Student: Which surface of the target does this antibody Fv cover? The target is a DUF4326 domain-containing protein from Pseudomonadota.

Target sequence: MPVRVQLRRSRGWRMPPDTVKVDRSTRWGNPFPAASAAARAEAVARFRAFVAAPGQADLREAIRRELRGRNLACWCPLDGPCHADELLRIANA

Starting design: VH: QVQLVQSGAEVKKPGASVKVSCKAFGYTFTDLPIHWVRQAPGQGLEWVGWIIPGFDVARYAQKFQGRVTMTRDTSISTAYMELSRLRSDDTAVYYCARSSSSYWQLALVYWGQGTMVTVSS VL: DIQMTQSPSSVSASVGDRVTIACQASQSIKDEVNWYQQRPGKAPQLLIYKASNLQSGVPSRFSGSGSGTDFTLTINSLQPEDFATYYCQQSEGMEPTFGGGTKLEIK

Predicted starting complex, target first:
């Protein structure tokens, strides 16, 4: 069962196997910036609307093809909102 | 058929601003990023930024942060790039471009014809 | 950001020759490299996407290879219309970046 993984800068921390980085350094990143936890929830809601847009059918297919079964790593705290949750939902539906 | 048509050549003095337009045809303008890429005479390609028109969100290369603004008018399917405080090294052809897929960072398949911006005293 | 280093900066070749052009990324970009041809006075045209996929309408004498950090574009049996400038571009990051270009000139 694929999960969110929180990226760490700690010495010795390593990305688990079968994990894809989806932070803003990659093309899987959330294009909507956020400066605070409250702004992050709004940025995630905007991402959900963006990914669901009619013109993004190819993006949804790429998510299903490339991210299915993979853990998704981002900097977001695991107990808060993250666009990686939407990516997991689409990829594994 | 996807097509991007840009505004005509501009001649500007240092310190001025320029606004280049890019009109899109043949696809859903609101959903897909429009990229801007420039090329100084005899030089390579340089990414300036992108905008997602329907969501009015843009991202700029660090070099242009604070001088560039990307906007759009969705009613006429047109994206704009405005560059302020022009200097002579901003002289370039400015292209708008779009990818072949809904990924905003995939290969750029559709290119406008380019807009020459000349900055000279 | 991800730097793309392209070599050589120029190459002279004859019609019929096989030419290779190299591009190196500053970090792994998996297969997320694209290649463009630009003829003088024209907008760039996509040739190859995701390292090795030929764009529709591009002649089969063009091919791409590589993964990770090292990528090549190969032109087999060079034709007169192939004398142009070639650019690599990474699309792994949210901000694409281009190589410096390779000018291919007729010998």
């Amino acid at each position: 069962m694929p999960v969110r993984v929180q990226l760490r800068r700690s010495r010795g921390w390593r990305m688990p196997p079968d994990t894809v980085k989806v932070d803003r350094s990659t093309r899987w990143g959330n294009p909507f910036p956020a400066a605070s936890a409250a702004a992050r929830a709004e940025a995630v809601a905007r991402f959900r609307a963006f990914v669901a847009a009619p013109g993004q059918a190819d993006l949804r297919e790429a998510i299903r093809r490339e991210l299915r079964g993979r853990n998704l790593a981002c900097w977001c705290p695991l107990d808060g909102p993250c666009h990686a949750d939407e990516l997991l939902r689409i990829a594994n539906a | 058929q996807v097509q991007l048509v840009q505004s005509g050549a501009e001649v500007k003095k240092p310190g001025a601003s320029v606004k280049v337009s890019c009109k899109a045809f043949g696809y859903t303008f609101t959903d897909l990023p429009i990229h801007w890429v420039r090329q100084a005479p005899g030089q390579g390609l340089e990414w300036v930024g992108w905008i997602i028109p329907g969501f009015d969100v843009a991202r700029y290369a660090q070099k242009f942060q604070g001088r560039v603004t990307m906007t759009r008018d969705t009613s006429i399917s047109t994206a704009y790039m405005e560059l302020s405080r022009l200097r002579s090294d901003d002289t370039a052809v400015y292209y708008c471009a779009r990818s072949s897929s809904s990924y905003w960072q995939l290969a750029l398949v559709y290119w406008g014809q380019g807009t020459m911006v000349t900055v000279s005293s | 950001d991800i730097q793309m280093t392209q070599s050589p900066s120029s190459v002279s070749a004859s019609v019929g020759d096989r030419v290779t052009i190299a591009c190196q990324a500053s970090q792994s970009i998996k297969d997320e490299v694209n290649w463009y041809q630009q003829r003088p006075g024209k907008a760039p045209q996509l040739l190859i996407y995701k390292a090795s996929n030929l764009q529709s309408g591009v002649p089969s004498r063009f091919s791409g290879s590589g993964s990770g950090t090292d990528f090549t574009l190969t032109i087999n049996s060079l034709q007169p219309e192939d004398f142009a400038t070639y650019y690599c571009q990474q699309s792994e990051g949210m901000e694409p970046t281009f190589g410096g270009g390779t000018k291919l000139e007729i010998k």

Tutor: It covers a loop rich in arginine and aromatic residues, along with neighbouring helices and the turn between them. Every structure and binding effect we discuss is computed rather than measured. Binder residues carry VH or VL, and numbering runs sequentially along each chain.

Student: VH F55 lies against target F32, A49 and F50, and its backbone hydrogen-bonds to target R46. What does VH F55W do?

Tutor: It is predicted to be helpful, so it enters the parent sequence, the best design so far, against which each mutant is judged. Tryptophan keeps those contacts, and VH R59 gains a hydrogen bond to the backbone of target R24. The larger ring probably covers this hydrophobic patch more fully.

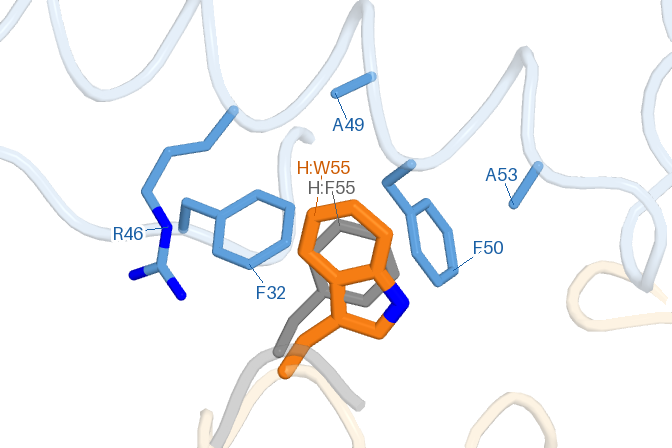
VH F55W beside target F32, R46, A49 and F50, with the old side chain gray, the new one orange and target residues blue. The close-ups each come from a single predicted structure, whose polar contacts are dashed; the text counts only contacts that most of the models share.

Student: VL S91 only grazes target R27. How does VL S91Q fare?

Tutor: The prediction is a harmless change with no real gain, so the parent sequence stays. Glutamine also just brushes target R27, suggesting that its extra length finds little to hold.

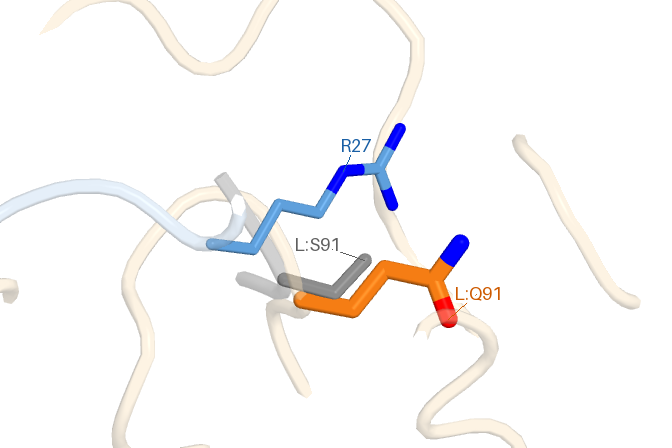
VL S91Q near target R27.

Student: VH Y103, in CDR-H3, rests on target L59. What about VH Y103L?

Tutor: This is predicted to be neutral and is not kept. Leucine sits against target P31 instead, perhaps trading one hydrophobic contact for a comparable one.

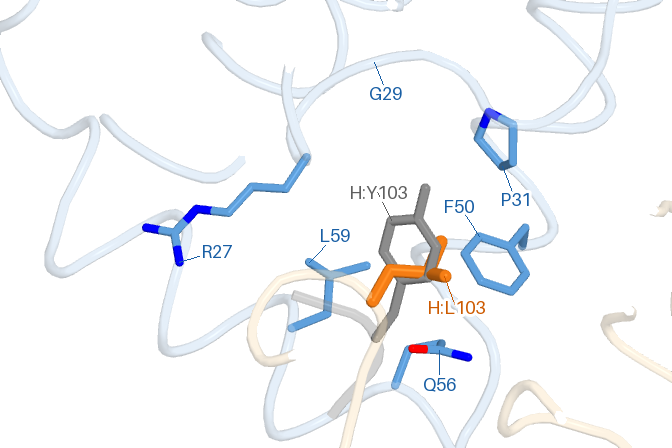
VH Y103L among target P31, F50 and L59.

Student: VL E95 has no lasting contact with the target. What happens with VL E95D?

Tutor: It is predicted to be helpful and is carried forward. Aspartate makes no steady contact either, but its neighbour VL M94 now lies against target R24 and forms a backbone-to-backbone hydrogen bond with target S25. The shorter side chain may let CDR-L3 settle differently, an indirect effect.

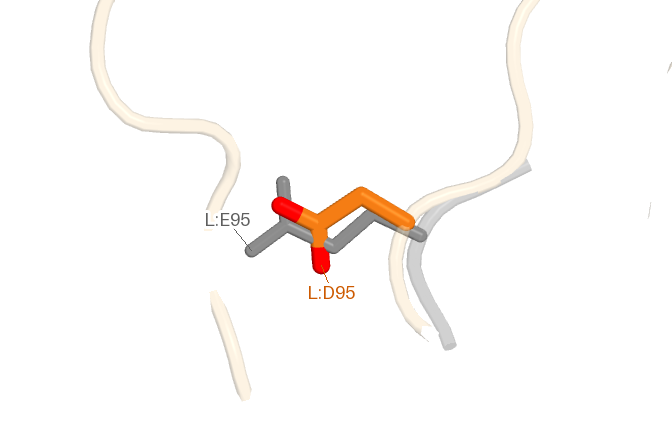
VL E95D, with no target residue close enough to draw.

Student: So VL M94 has that bond to target S25 and touches target R24 and G29. And VL M94Q?

Tutor: That mutation is predicted to be harmful. Glutamine keeps the backbone bond and the contact with target R24 but loses target G29. A new hydrogen bond from VH W104 to the backbone of target R27 does not make up the difference. A polar amide probably fits against this loop less well than methionine's flexible, nonpolar end.

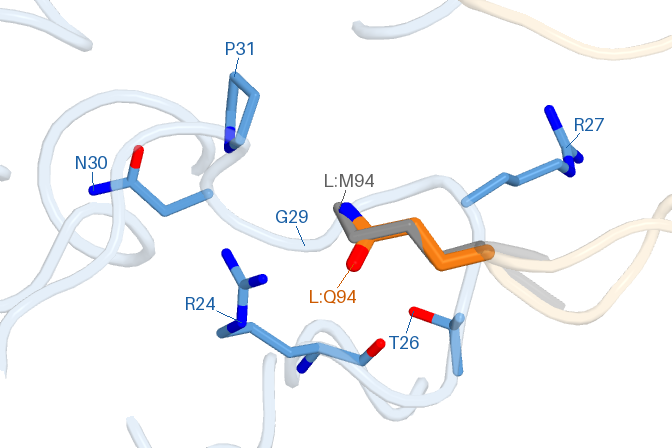
VL M94Q beside target R24, G29, N30 and P31.

Student: Returning to VH Y103 and its contact with target L59, what does VH Y103F do?

Tutor: Removing the hydroxyl is predicted to be harmless but no improvement, so tyrosine stays. Phenylalanine only skims target R27 and L59, which suggests that close packing on L59 from this position is dispensable.

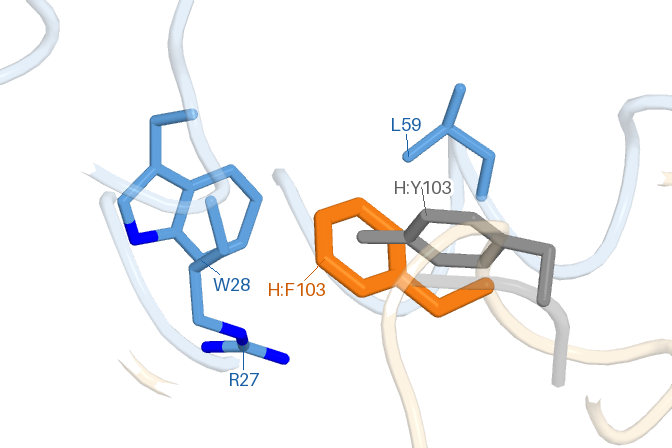
VH Y103F near target R27, W28 and L59.

Student: VH D31 touches target G55 and hydrogen-bonds to its backbone, while its own backbone bonds to target Q56. VL E92 pairs backbone to backbone with target R27. What about VH D31Q + VL E92N?

Tutor: Together they are predicted to be harmful. VH Q31 loses the hydrogen bond to target G55 but keeps its other contacts, and VL N92 keeps the backbone pairing. VL M94 loses its bond to target S25. Lost hydrogen bonds or less negative charge near the target's arginines could be responsible, and neither mutation can be singled out.

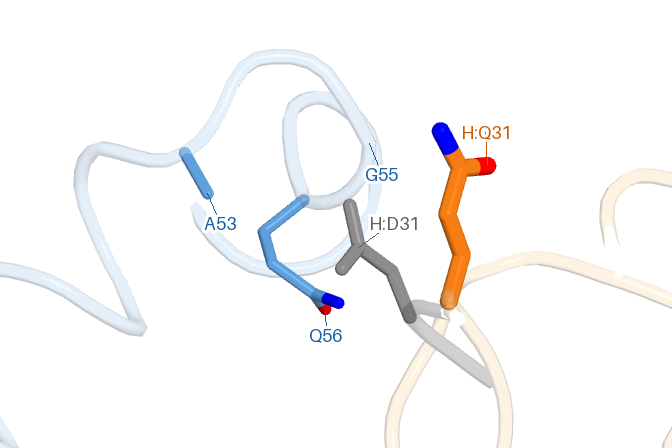
VH D31Q beside target A53, G55 and Q56.

Student: What if VL M94, lying against target R24 and G29, is changed by VL M94S?

Tutor: The predicted effect is harmful. Serine keeps the backbone bond to target S25, rests against that residue and adds a hydrogen bond to the backbone of target R24, but methionine's packing is gone. Both polar replacements lose target G29, so nonpolar reach seems more valuable here than an extra hydrogen bond.

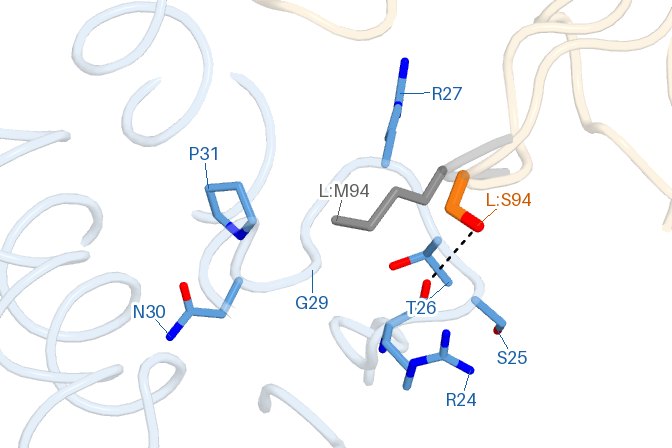
VL M94S along the target loop from R24 to P31.

Student: VL E32 presses against target R27 and forms a salt bridge with it, while sitting near the like-charged target E66. VL E92 bonds to that arginine's backbone. How does VL E32I + VL E92L do?

Tutor: This mutant is predicted to be very harmful. VL I32 scarcely reaches target R27, though VL L92 keeps the backbone bond. VL M94 gains contact with target N30 and P31 but loses its bond to S25. Two hydrophobic side chains probably make poor company for a charged arginine, although their separate shares are unknown.

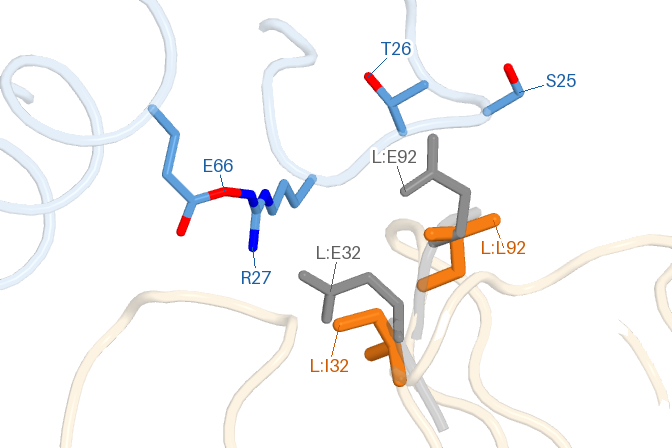
VL E32I + VL E92L near target S25, T26, R27 and E66.

Student: Take VL E32 again, with its salt bridge, and VL G93, which lightly brushes target S25, T26 and R27. What does VL E32Q + VL G93S do?

Tutor: The pair is predicted to be harmless, and the parent sequence is unchanged. VL Q32 still lies against target R27 without the salt bridge, and VL S93 stays marginal. Elsewhere, VH W104 loses target L59, VL M94 loses its bond to target S25, and VL K50 sits near target R65 instead of R27. Relief from repulsion by target E66 may offset the losses.

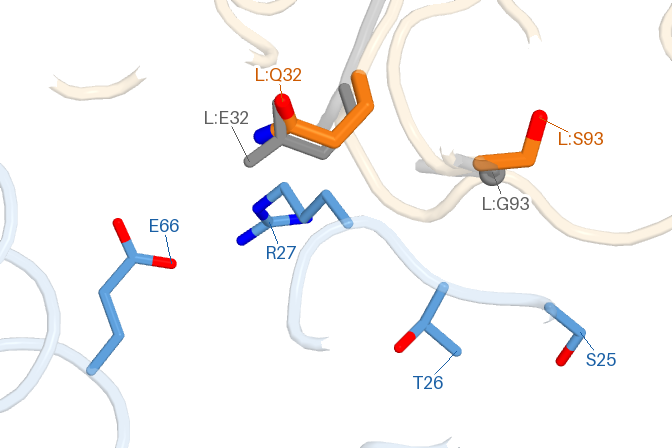
VL E32Q + VL G93S beside target S25, T26, R27 and E66.

Student: VH W104 leans on target R27 and L59. What about changing it along with that marginal glycine, in VH W104F + VL G93S?

Tutor: A neutral result is predicted, and neither is kept. VH F104 holds on to target L59 alone, and VL S93 remains peripheral. VH I52 gains contact with target P31 while VL M94 loses its bond to target S25, so small gains and losses may cancel.

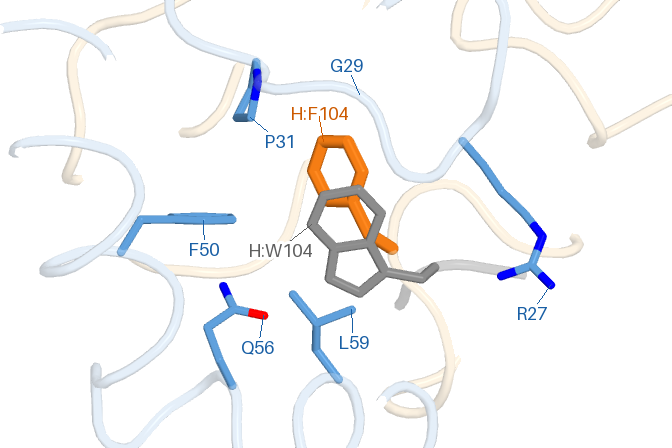
VH W104F among target R27, P31, F50 and L59.

Student: And VH W104F by itself, starting from the same contacts with target R27 and L59?

Tutor: It too is predicted to be harmless, without earning a place. Here phenylalanine merely grazes target R27. Apparently the bulk of tryptophan brings little net benefit.

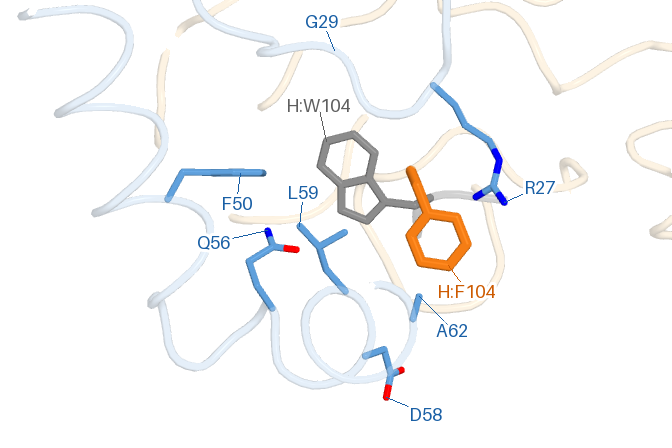
VH W104F near target R27, F50, D58 and L59.

Student: VH S101 hydrogen-bonds to target D58, and VH Q105 has no stable target contact. What comes of VH S101E + VH Q105D?

Tutor: They are predicted to be strongly harmful. VH E101 loses the hydrogen bond and puts its negative charge against target D58, while VH D105 hardly meets target R27. Repulsion between the carboxylates is the likely cause, though no mutant separates the two changes.

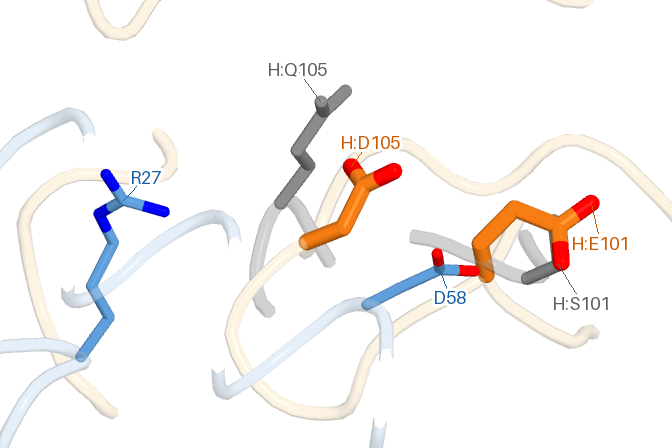
VH S101E + VH Q105D with target R27 and D58.

Student: VH D31 bonds to target G55 and Q56, and VH Y103 rests on target L59. What about VH D31Y + VH Y103I?

Tutor: The prediction is a very harmful effect. VH Y31 lies against target A53 and G55 without aspartate's hydrogen bonds, VH I103 shifts to target P31, and VL M94 loses its bond to target S25. Since VH Y103L makes a similar shift harmlessly, suspicion falls on VH D31Y, but branched isoleucine could also strain CDR-H3.

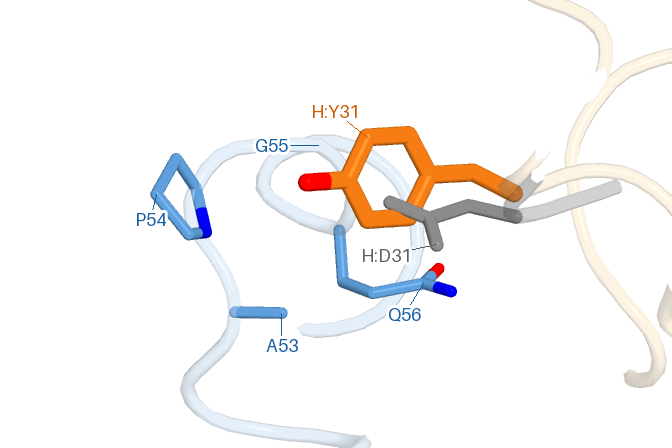
VH D31Y beside target A53, P54, G55 and Q56.

Student: VH W104 touches target R27 and L59, and VL E32 bridges to that arginine near target E66. How does VH W104I + VL E32Q fare?

Tutor: This combination is predicted to be helpful, and both mutations are kept. VH I104 contacts target W28 as well as R27 and L59, and VH S102 now reaches target L59. VL Q32 stays against target R27, giving up both the salt bridge and the repulsion from target E66. VL K50 is also no longer close to the like-charged target R27. Isoleucine may fit more snugly while glutamine eases the charge conflict, but neither appears alone, so the credit goes to the pair.

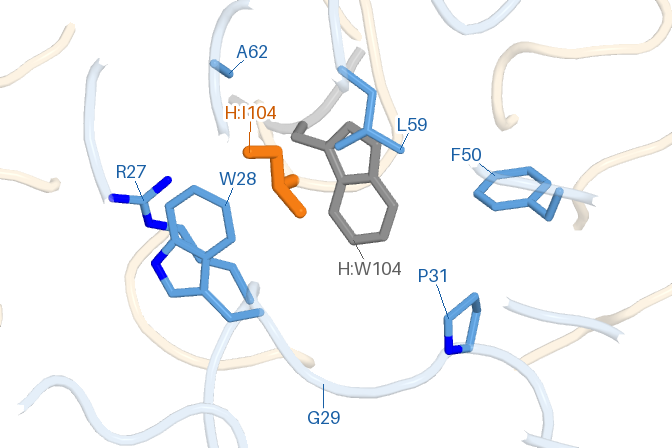
VH W104I among target R27, W28, F50 and L59.

Student: Which design is best overall?

Tutor: The one carrying VH F55W + VH W104I + VL E32Q + VL E95D. It is predicted to be far better than the start, with a confidently modelled interface.

Final design: VH: QVQLVQSGAEVKKPGASVKVSCKAFGYTFTDLPIHWVRQAPGQGLEWVGWIIPGWDVARYAQKFQGRVTMTRDTSISTAYMELSRLRSDDTAVYYCARSSSSYIQLALVYWGQGTMVTVSS VL: DIQMTQSPSSVSASVGDRVTIACQASQSIKDQVNWYQQRPGKAPQLLIYKASNLQSGVPSRFSGSGSGTDFTLTINSLQPEDFATYYCQQSEGMDPTFGGGTKLEIK

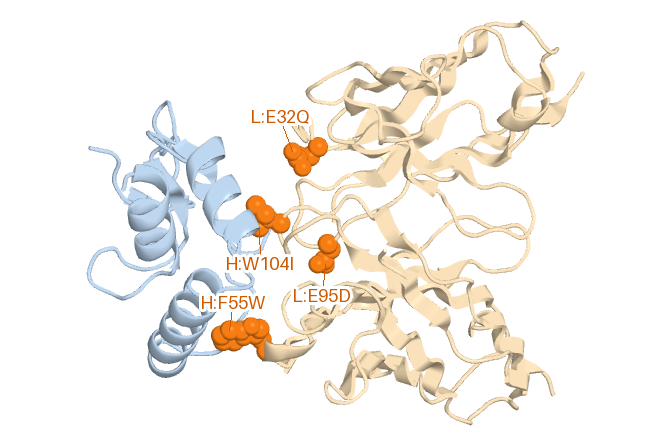
The whole final complex, with the target pale blue, the binder pale orange and side chains that differ from the start as orange spheres.

Student: What does this target want from a binder?

Tutor: The predictions favor hydrophobic cover over target P31, F32, F50 and L59. Tryptophan at VH 55 provides it, supported by VH W50, I52, V57 and Y103, the last of which tolerates leucine or phenylalanine. Around target R27 they favor isoleucine at VH 104 together with glutamine at VL 32, plus VL E92, which in the final design makes both a backbone bond and a salt bridge to that arginine. They also prefer methionine at VL 94 with aspartate at VL 95, and support keeping the small polar VH D31 and S101.

They argue against polar replacements for VL M94. Less certainly, because the evidence comes from paired mutations, they also disfavor hydrophobic residues at both VL 32 and VL 92, a larger residue at VH 31, and an acid facing target D58.